Notes on a minibinder for 2,3-bisphosphoglycerate-dependent phosphoglycerate mutase (Mycoplasmatota)

The target is the 2,3-bisphosphoglycerate-dependent phosphoglycerate mutase from Mycoplasmatota, possibly one domain of it, and the binder is a 67-residue minibinder.

Target sequence: MIICLIRHGQTAWNQEGKIQGLTDNKLNEQGRLEAMQVAVYLKNHDPHWDGIYTSPLSVAHETGTIIASYLGLASPTIHPGLQERNFGILEGTSITEHTFPSIMQEQIPGMEKKAALQARALKTIGDIFAKHQNDRILITTHSHFIKALVSTIIPAFDFGTLLYNASLSYMEVSKEQIKLLAFNQVAK

Starting binder sequence: QDLREATEEYRRLQEELNEIIEERRKSSNSSADENISIAATLMKEINYELFRAAYKTGNKEILSQLI

Modelled complex:
Amino acid sequence: MIICLIRHGQTAWNQEGKIQGLTDNKLNEQGRLEAMQVAVYLKNHDPHWDGIYTSPLSVAHETGTIIASYLGLASPTIHPGLQERNFGILEGTSITEHTFPSIMQEQIPGMEKKAALQARALKTIGDIFAKHQNDRILITTHSHFIKALVSTIIPAFDFGTLLYNASLSYMEVSKEQIKLLAFNQVAK
Amino acid sequence: QDLREATEEYRRLQEELNEIIEERRKSSNSSADENISIAATLMKEINYELFRAAYKTGNKEILSQLI
């Protein structure tokens, strides 16, 4: 299976520097433009996809719906396991100078642990693989979901790594392993 | 300490990482795997520098992309 993981487009909280986690925000106008830019890029450079999966959260679902509609694909299939990392008490708060180290050291009450997030990401991709073993699948999801999956492939991968809104990351999924093909690409 | 400097260094390392990933697809050797691990480790050091620079300058978009 070939997958393309797409981080949802920008939200008001992204622009304001507020942590979203499981909070069900909507795309802002820039985020909708970013989703359309991804759709146009895919149609022109990589147009052949067998389906699209999405997180249940509105920002990822709307990103996926815009892309599916433009490519002439069926509406996105929702998989609950594609949701973002639970950020616990940080949700709705502004990013401070202590936020980054506290997240990376897992010192946040109620935050989903790295190992639990990695296990959820692997299980979710396994569920999709079982239905789409030889398919090309688009997946709209979130920053820490994507980083968790990459960290299962590259153990030294840091969750503080910059991931652009509407970025494209390609992987090959087989029964034996997941291979990273490209990371954090920008639709031009 | 300039946000511009940190952003340029981050972009360079990200380009190197993607080049190493592409080379691994072509040759599938253990040197490529080690190089990917080295590049990811170097990016870890720069990620925090970029965060501090973005926070100091109030660049909320970059802060959000790091978190």

Everything below, structures and binding effects alike, is computed; none of these proteins has been made or tested in the lab.

1. The first variant is N29T. Asn29 sits in the binder's loop between helix 1 and helix 2, and in the parent sequence it has no lasting contact with the target. What is modeled in this case is a swap of one small polar residue for another, and it appears to leave binding to the target unaffected. Thr29 finds no target partner either, which probably explains the result. The parent sequence stays as it is.

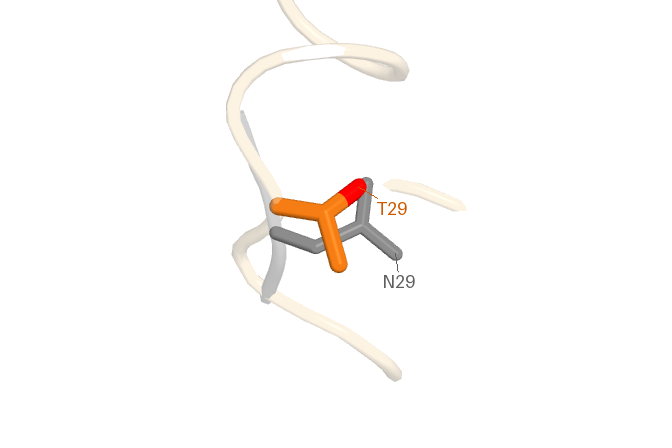
Close-up of N29T, in which the old side chain is gray, the new one orange and any target residues blue, though none is close enough to be drawn here. Only one of the repeated predictions is pictured each time, with dashes for its possible hydrogen bonds; some don't hold up in repeat predictions, and the text doesn't count them.

2. The next variant is L17F + R52Y. Leu17, in binder helix 1, only grazes target Phe183, while Arg52, in helix 2, has no steady contact. The L17F + R52Y substitution is predicted to enhance affinity for the target, and it becomes the new parent sequence. Phe17 now lies against target Ile154, Leu180 and Phe183, and Tyr52 makes light contact with target Glu97 and Pro101. The larger aromatic ring at 17 probably covers more of this apolar patch, but the two changes came together, so neither can be credited alone.

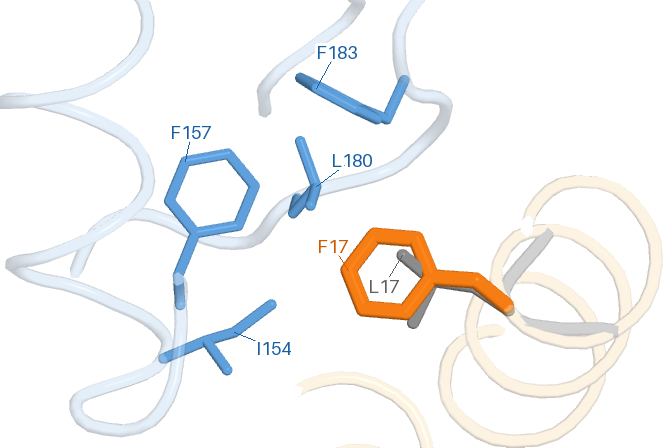
Close-up of L17F beside target residues Ile154, Phe157, Leu180 and Phe183.

3. This variant is S30D, at the start of binder helix 2. Ser30 touches nothing on the target in the parent sequence, and the change puts a negative charge there. Following S30D, the binder–target complex is expected to show unchanged binding, and the parent sequence is kept. Asp30 also has no steady target contact, so the new charge probably has nothing nearby on the target to act on.

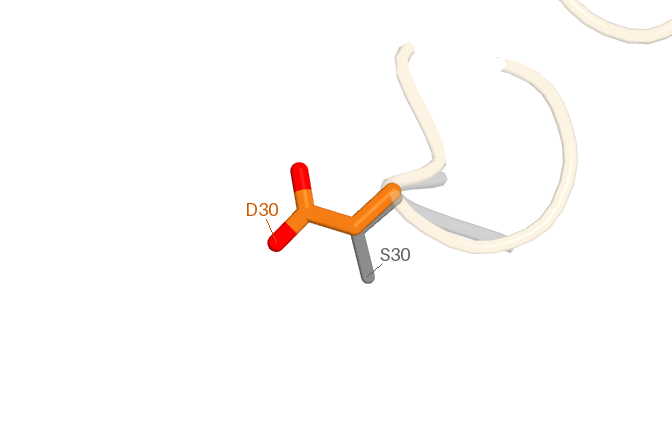
Close-up of S30D, where no target residue is close enough to be drawn.

4. Here the change is F17Y, which adds a hydroxyl group to the ring in helix 1. In the parent sequence, Phe17 rests against target Ile154, Leu180 and Phe183. After F17Y, the binder is predicted to bind more loosely, and the change is dropped. Tyr17 keeps Ile154 and Phe183 but loses Leu180, and binder Tyr10 loses its contact with target Thr161. A likely reason is that a polar hydroxyl is poorly suited to an apolar patch.

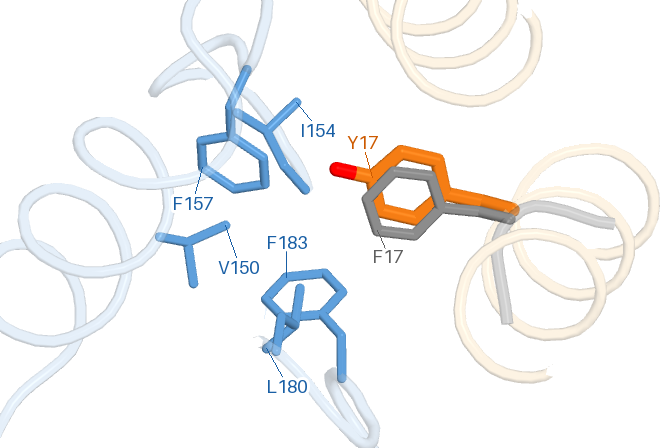
Close-up of F17Y beside target residues Val150, Ile154, Phe157, Leu180 and Phe183.

5. The variant is L66R, near the end of binder helix 3. Leu66 lies against target Leu162, and its backbone hydrogen-bonds to target Lys147. What is modeled in this case is an apolar side chain giving way to a long charged one, and it appears to impair binding to the target severely. The parent sequence stands. Arg66 keeps both contacts and even gains a hydrogen bond to the backbone of target Gly160, while binder Tyr10 loses Thr161. The contacts alone would not suggest so large a loss; the likely cost is a positive charge placed against Leu162 and close to the positively charged Lys147.

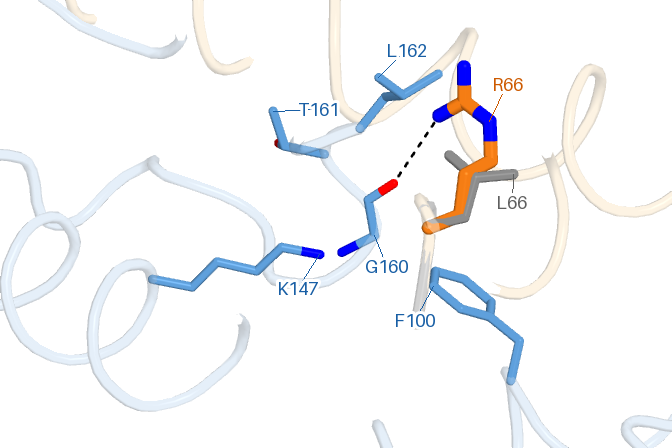
Close-up of L66R beside target residues Phe100, Lys147, Gly160, Thr161 and Leu162.

6. This variant is F17L + R24K, both in binder helix 1. Phe17 covers target Ile154, Leu180 and Phe183; Arg24 lightly touches target Ile153 and Ile154. The F17L + R24K substitution is predicted to be neutral with respect to affinity for the target, so the parent sequence does not change. Leu17 falls back to a light touch on Phe183, and Lys24 has no steady contact. The contacts don't explain why this loss costs nothing. The result does leave open how much of the earlier gain came from Phe17, although R24K could be masking a cost.

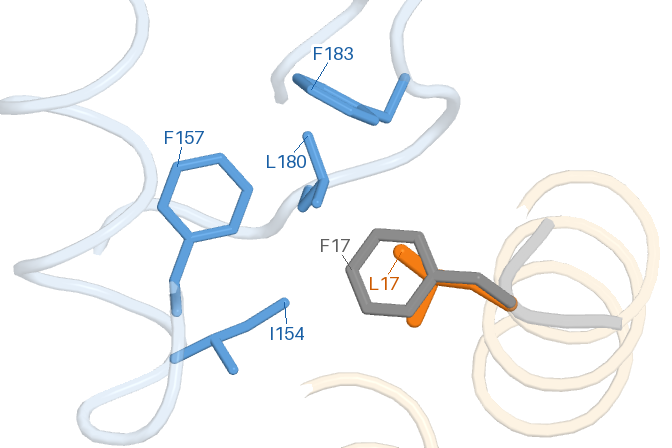
Close-up of F17L beside target residues Ile154, Phe157, Leu180 and Phe183.

7. The change is I21L, one turn further along helix 1. Ile21 sits against target Leu180 and Leu181. Following I21L, the binder–target complex is expected to show improved binding, and Leu21 is carried forward in the parent sequence. The new side chain keeps both leucines and adds target Ala182, while binder Asn47 gains a hydrogen bond to the backbone of target Gly160. Leucine and isoleucine are equally large and similarly apolar, so the benefit probably comes from the different shape of the side chain, which lets it reach Ala182.

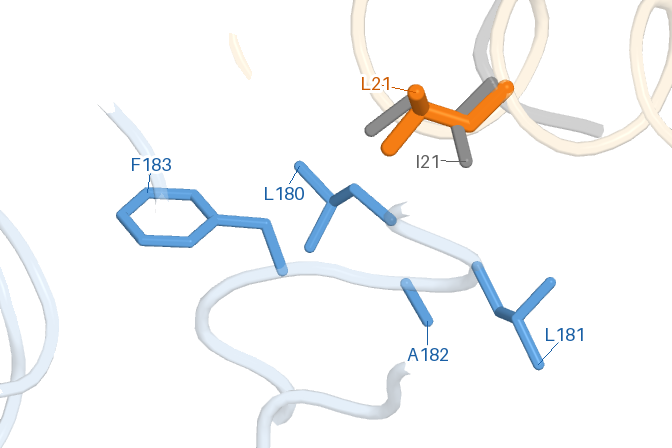
Close-up of I21L beside target residues Leu180, Leu181, Ala182 and Phe183.

8. The variant is Q65R, in binder helix 3. Gln65 lies against target Leu162 and Tyr164, and its backbone is hydrogen-bonded to the backbone of target Leu163. After Q65R, the binder is predicted to bind as before, and the parent sequence is retained. Arg65 keeps every one of these contacts, though binder Asn47 loses its bond to Gly160. Since the backbone pairing does not depend on the side chain, the position probably tolerates either residue.

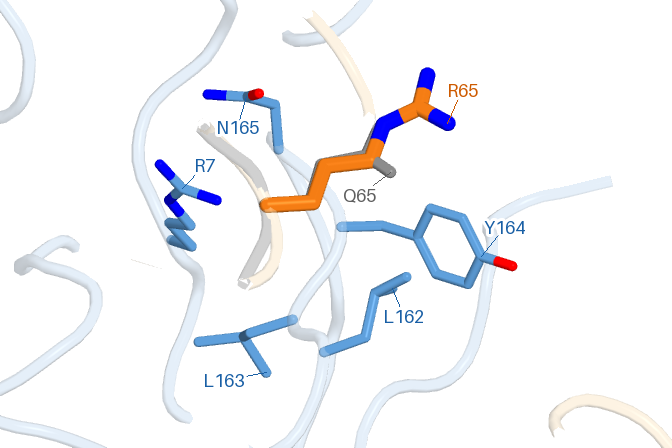
Close-up of Q65R beside target residues Arg7, Leu162, Leu163, Tyr164 and Asn165.

9. This variant is E61D, in helix 3. Glu61 makes a hydrogen bond to target Gln10. What is modeled in this case is the same acidic group on a shorter side chain, and it appears to leave binding to the target unaffected. The parent sequence keeps Glu61. Asp61 still bonds to Gln10, and the backbone of binder Ser64 gains a hydrogen bond to target Arg7. Keeping the acid is probably what matters for the Gln10 contact, more than its length.

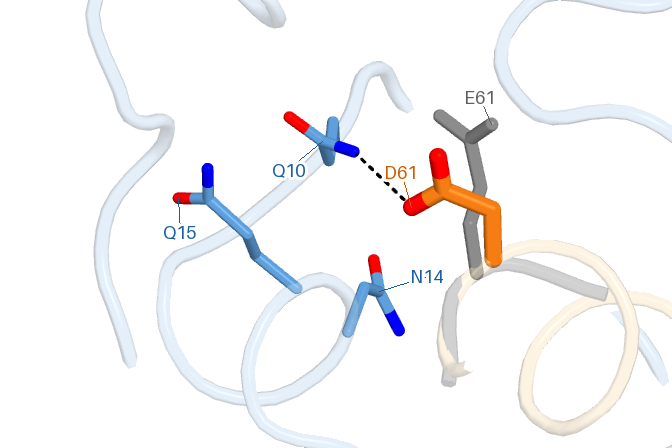
Close-up of E61D beside target residues Gln10, Asn14 and Gln15.

10. Here the change is Y48F, which removes a hydroxyl group in binder helix 2. Tyr48 lies against target Phe100. The Y48F substitution is predicted to be neutral with respect to affinity for the target, and the parent sequence keeps Tyr48. Phe48 holds on to Phe100 and adds target Pro101. Elsewhere, binder Gln14 exchanges a hydrogen bond to the backbone of target Asn184 for one to the backbone of Leu162, and binder Arg25 gains one to the backbone of Leu181. The aromatic ring is probably the useful part of this residue here.

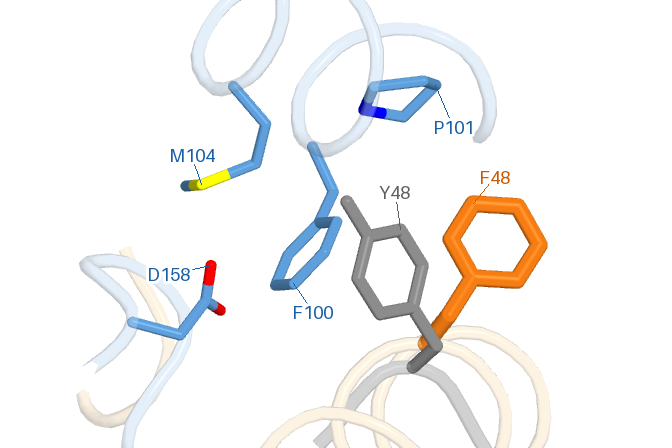
Close-up of Y48F beside target residues Phe100, Pro101, Met104 and Asp158.

11. The variant is L21K + E61I. Leu21 lies against target Leu180, Leu181 and Ala182, and Glu61 hydrogen-bonds to target Gln10. Following L21K + E61I, the binder–target complex is expected to show badly impaired binding, and both changes are dropped. Lys21 keeps only a light touch on target Ile154, whereas Ile61 lies against target Gln10, Asn14 and Gln15. Binder Gln14 also loses its contacts with Asn184. A charged side chain in the apolar patch at 21 is a plausible cause, but the pair was not separated, so E61I may share the blame.

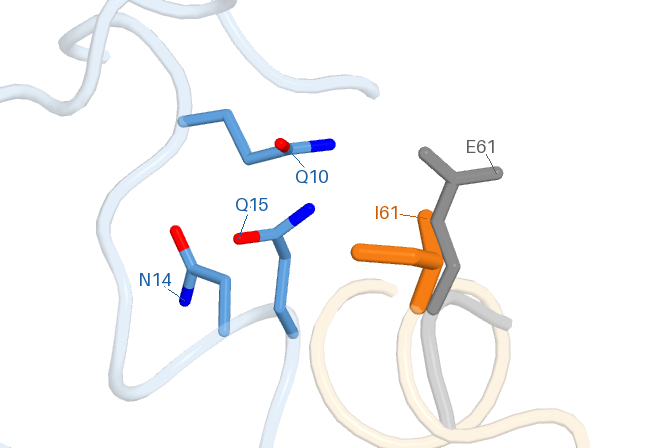
Close-up of E61I beside target residues Gln10, Asn14 and Gln15.

12. This variant is R24E, which reverses the charge at a helix 1 position. In the current parent sequence, the Arg24 side chain hydrogen-bonds to the backbone of target Leu180. After R24E, the binder is expected to bind as before, and Arg24 stays in the parent sequence. Glu24 has no steady target contact, while binder Tyr10 gains a hydrogen bond to target Asn184. The Arg24 bond probably contributes little, or its loss is offset by the one at Tyr10.

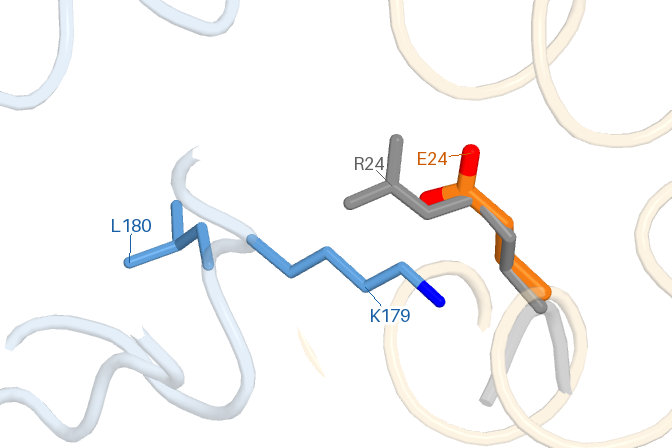
Close-up of R24E beside target residues Lys179 and Leu180.

13. The change is Y52F, in binder helix 2. Tyr52 makes only light contact with target Glu97 and Pro101. What is modeled in this case is the loss of a single hydroxyl group, and it appears to leave binding to the target unaffected. The parent sequence keeps Tyr52. Phe52 touches the same two residues just as lightly, so the hydroxyl is probably not doing any work at this edge.

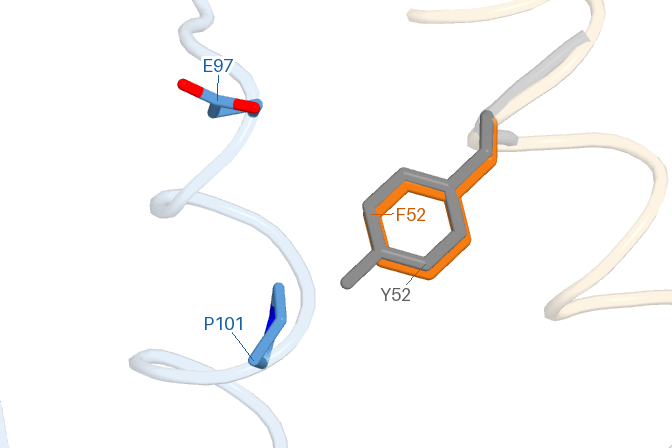
Close-up of Y52F beside target residues Glu97 and Pro101.

14. The variant is N47S, in helix 2. The Asn47 side chain hydrogen-bonds to target Thr161 and to the backbone of Gly160, and lies against both residues. The N47S substitution is predicted to enhance affinity for the target, and Ser47 enters the parent sequence. It stays against Thr161 and hydrogen-bonds to the backbone of target Leu162 instead. Binder Tyr10 gains contact with target Tyr164 and a hydrogen bond to Asn184, while binder Gln14 trades its bond to the Asn184 side chain for one to the backbone of Phe183. A smaller polar residue probably lets the two surfaces settle together better.

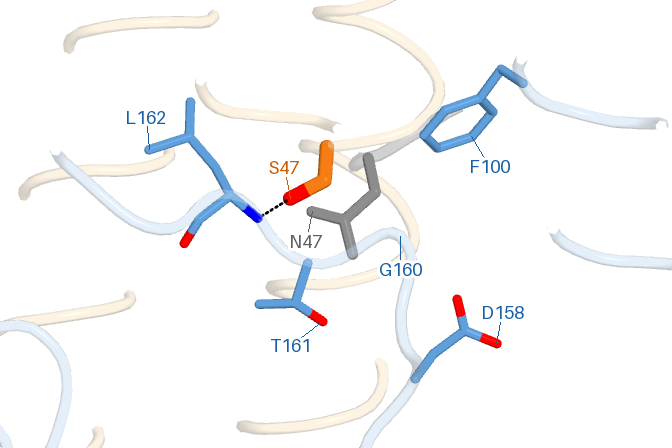
Close-up of N47S beside target residues Phe100, Asp158, Gly160, Thr161 and Leu162.

15. This variant is T41V + L66H. Thr41, in helix 2, just grazes target Ala156; Leu66, in helix 3, covers target Leu162 and bonds to Lys147 through its backbone. Following T41V + L66H, the binder–target complex is expected to show unchanged binding, and the parent sequence is kept. Val41 touches Ala156 as lightly as before. His66 retains both of the Leu66 contacts and adds target Phe100, while several neighboring contacts shift. Histidine is smaller than arginine and often uncharged, which may be why it is tolerated at 66, though T41V could be hiding a small effect.

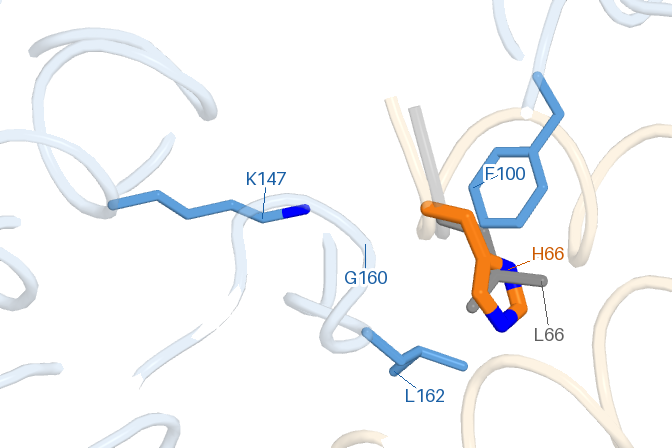
Close-up of L66H beside target residues Phe100, Lys147, Gly160 and Leu162.

16. The variant is E61D + Q65R, two helix 3 changes already seen singly, now on the newer parent sequence. Glu61 bonds to target Gln10; Gln65 lies against Leu162 and Tyr164 and pairs with Leu163 through its backbone. After E61D + Q65R, the binder is predicted to bind as before, and neither change is kept. Asp61 and Arg65 preserve all of these contacts, which probably accounts for the result, even though binder Tyr10 loses Tyr164 and binder Asn18 loses Ala182.

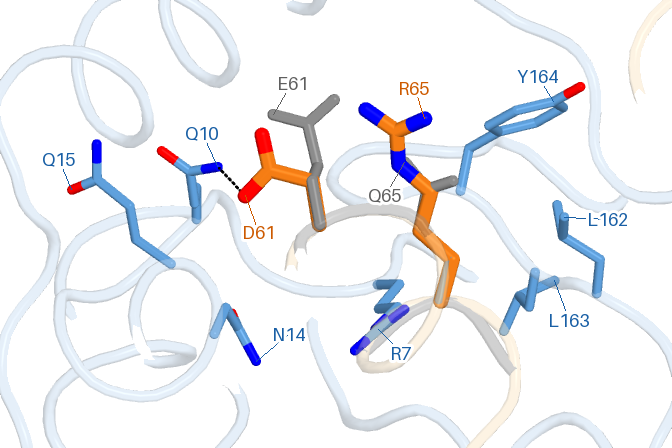
Close-up of E61D + Q65R beside target residues Arg7, Gln10, Asn14, Gln15, Leu162, Leu163 and Tyr164.

17. Here E61D is tried alone on the same parent sequence, where Glu61 hydrogen-bonds to target Gln10. What is modeled in this case is again a shorter acid, and it appears to leave binding to the target unaffected. Glu61 stays. Asp61 makes the same bond, and no other contact changes, in keeping with the idea that either acid serves here.

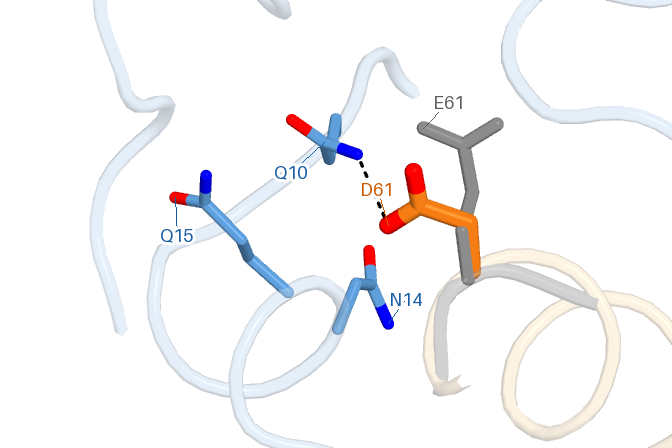
Close-up of E61D on the newer parent sequence, beside target residues Gln10, Asn14 and Gln15.

18. The variant is Q14H, in binder helix 1. The Gln14 side chain hydrogen-bonds to the backbone of target Phe183 and Asn184 and lies against Asn184. The Q14H substitution is predicted to be neutral with respect to affinity for the target, and the parent sequence keeps Gln14. His14 reproduces all of these contacts, although binder Tyr10 loses Thr161 and binder Asn18 loses Ala182. Both side chains are polar and can hydrogen-bond, which is probably enough here.

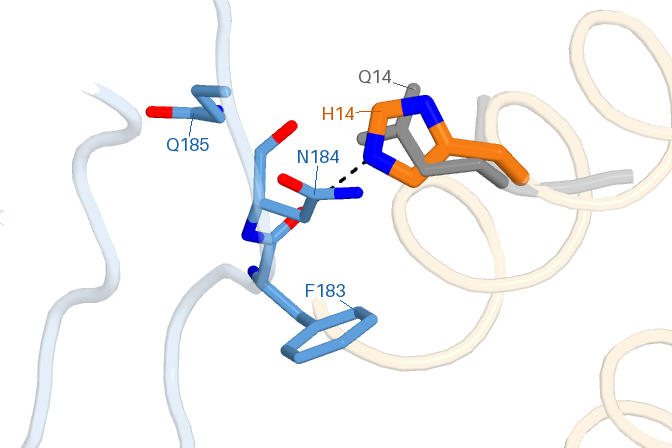
Close-up of Q14H beside target residues Phe183, Asn184 and Gln185.

The best design overall is therefore the parent sequence left after N47S. It differs from the starting binder by L17F + I21L + N47S + R52Y and is predicted to bind far better.

Final binder sequence: QDLREATEEYRRLQEEFNEILEERRKSSNSSADENISIAATLMKEISYELFYAAYKTGNKEILSQLI

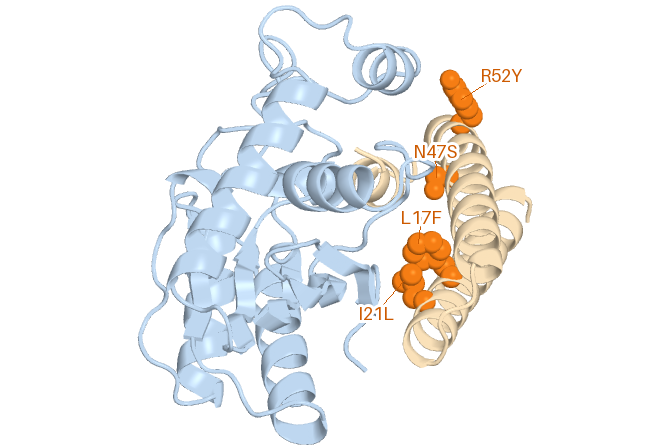
The whole final complex, with the target in pale blue, the binder in pale orange, and the side chains that differ from the starting binder shown as orange spheres.

What this target wants from a binder, as far as the predictions go, is first of all an apolar face on helix 1. Position 21 favors leucine, which covers target Leu180, Leu181 and Ala182; lysine there is best avoided, though it was only tried alongside E61I. Position 17 favors an apolar side chain against Ile154, Leu180 and Phe183. Tyrosine is predicted to be worse than phenylalanine, but the advantage of phenylalanine over leucine is unproven, because both comparisons involved a second change.

In helix 2, the predictions favor a small polar residue at 47, where serine does better than asparagine beside Thr161 and Leu162. Position 48 wants an aromatic ring against Phe100; the final model also shows Tyr48 bonding to Asp158, and losing the hydroxyl has not been tested in that context. Phe51 and Tyr55, which meet Ile95, Thr96, Glu97 and Phe100 between them, were never varied, so their importance rests on contacts alone.

In helix 3, position 66 should avoid arginine, while leucine suits it and histidine seems tolerable. Position 61 accepts either acid, and 65 accepts glutamine or arginine. At 14, in helix 1, a polar side chain able to hydrogen-bond near Phe183 and Asn184 appears to be enough. Changes at 24, 29, 30 and 52 are predicted to matter little, though those at 24 and 52 were partly tried in pairs, so the predictions favor spending effort on the apolar patch and on the fit around 47.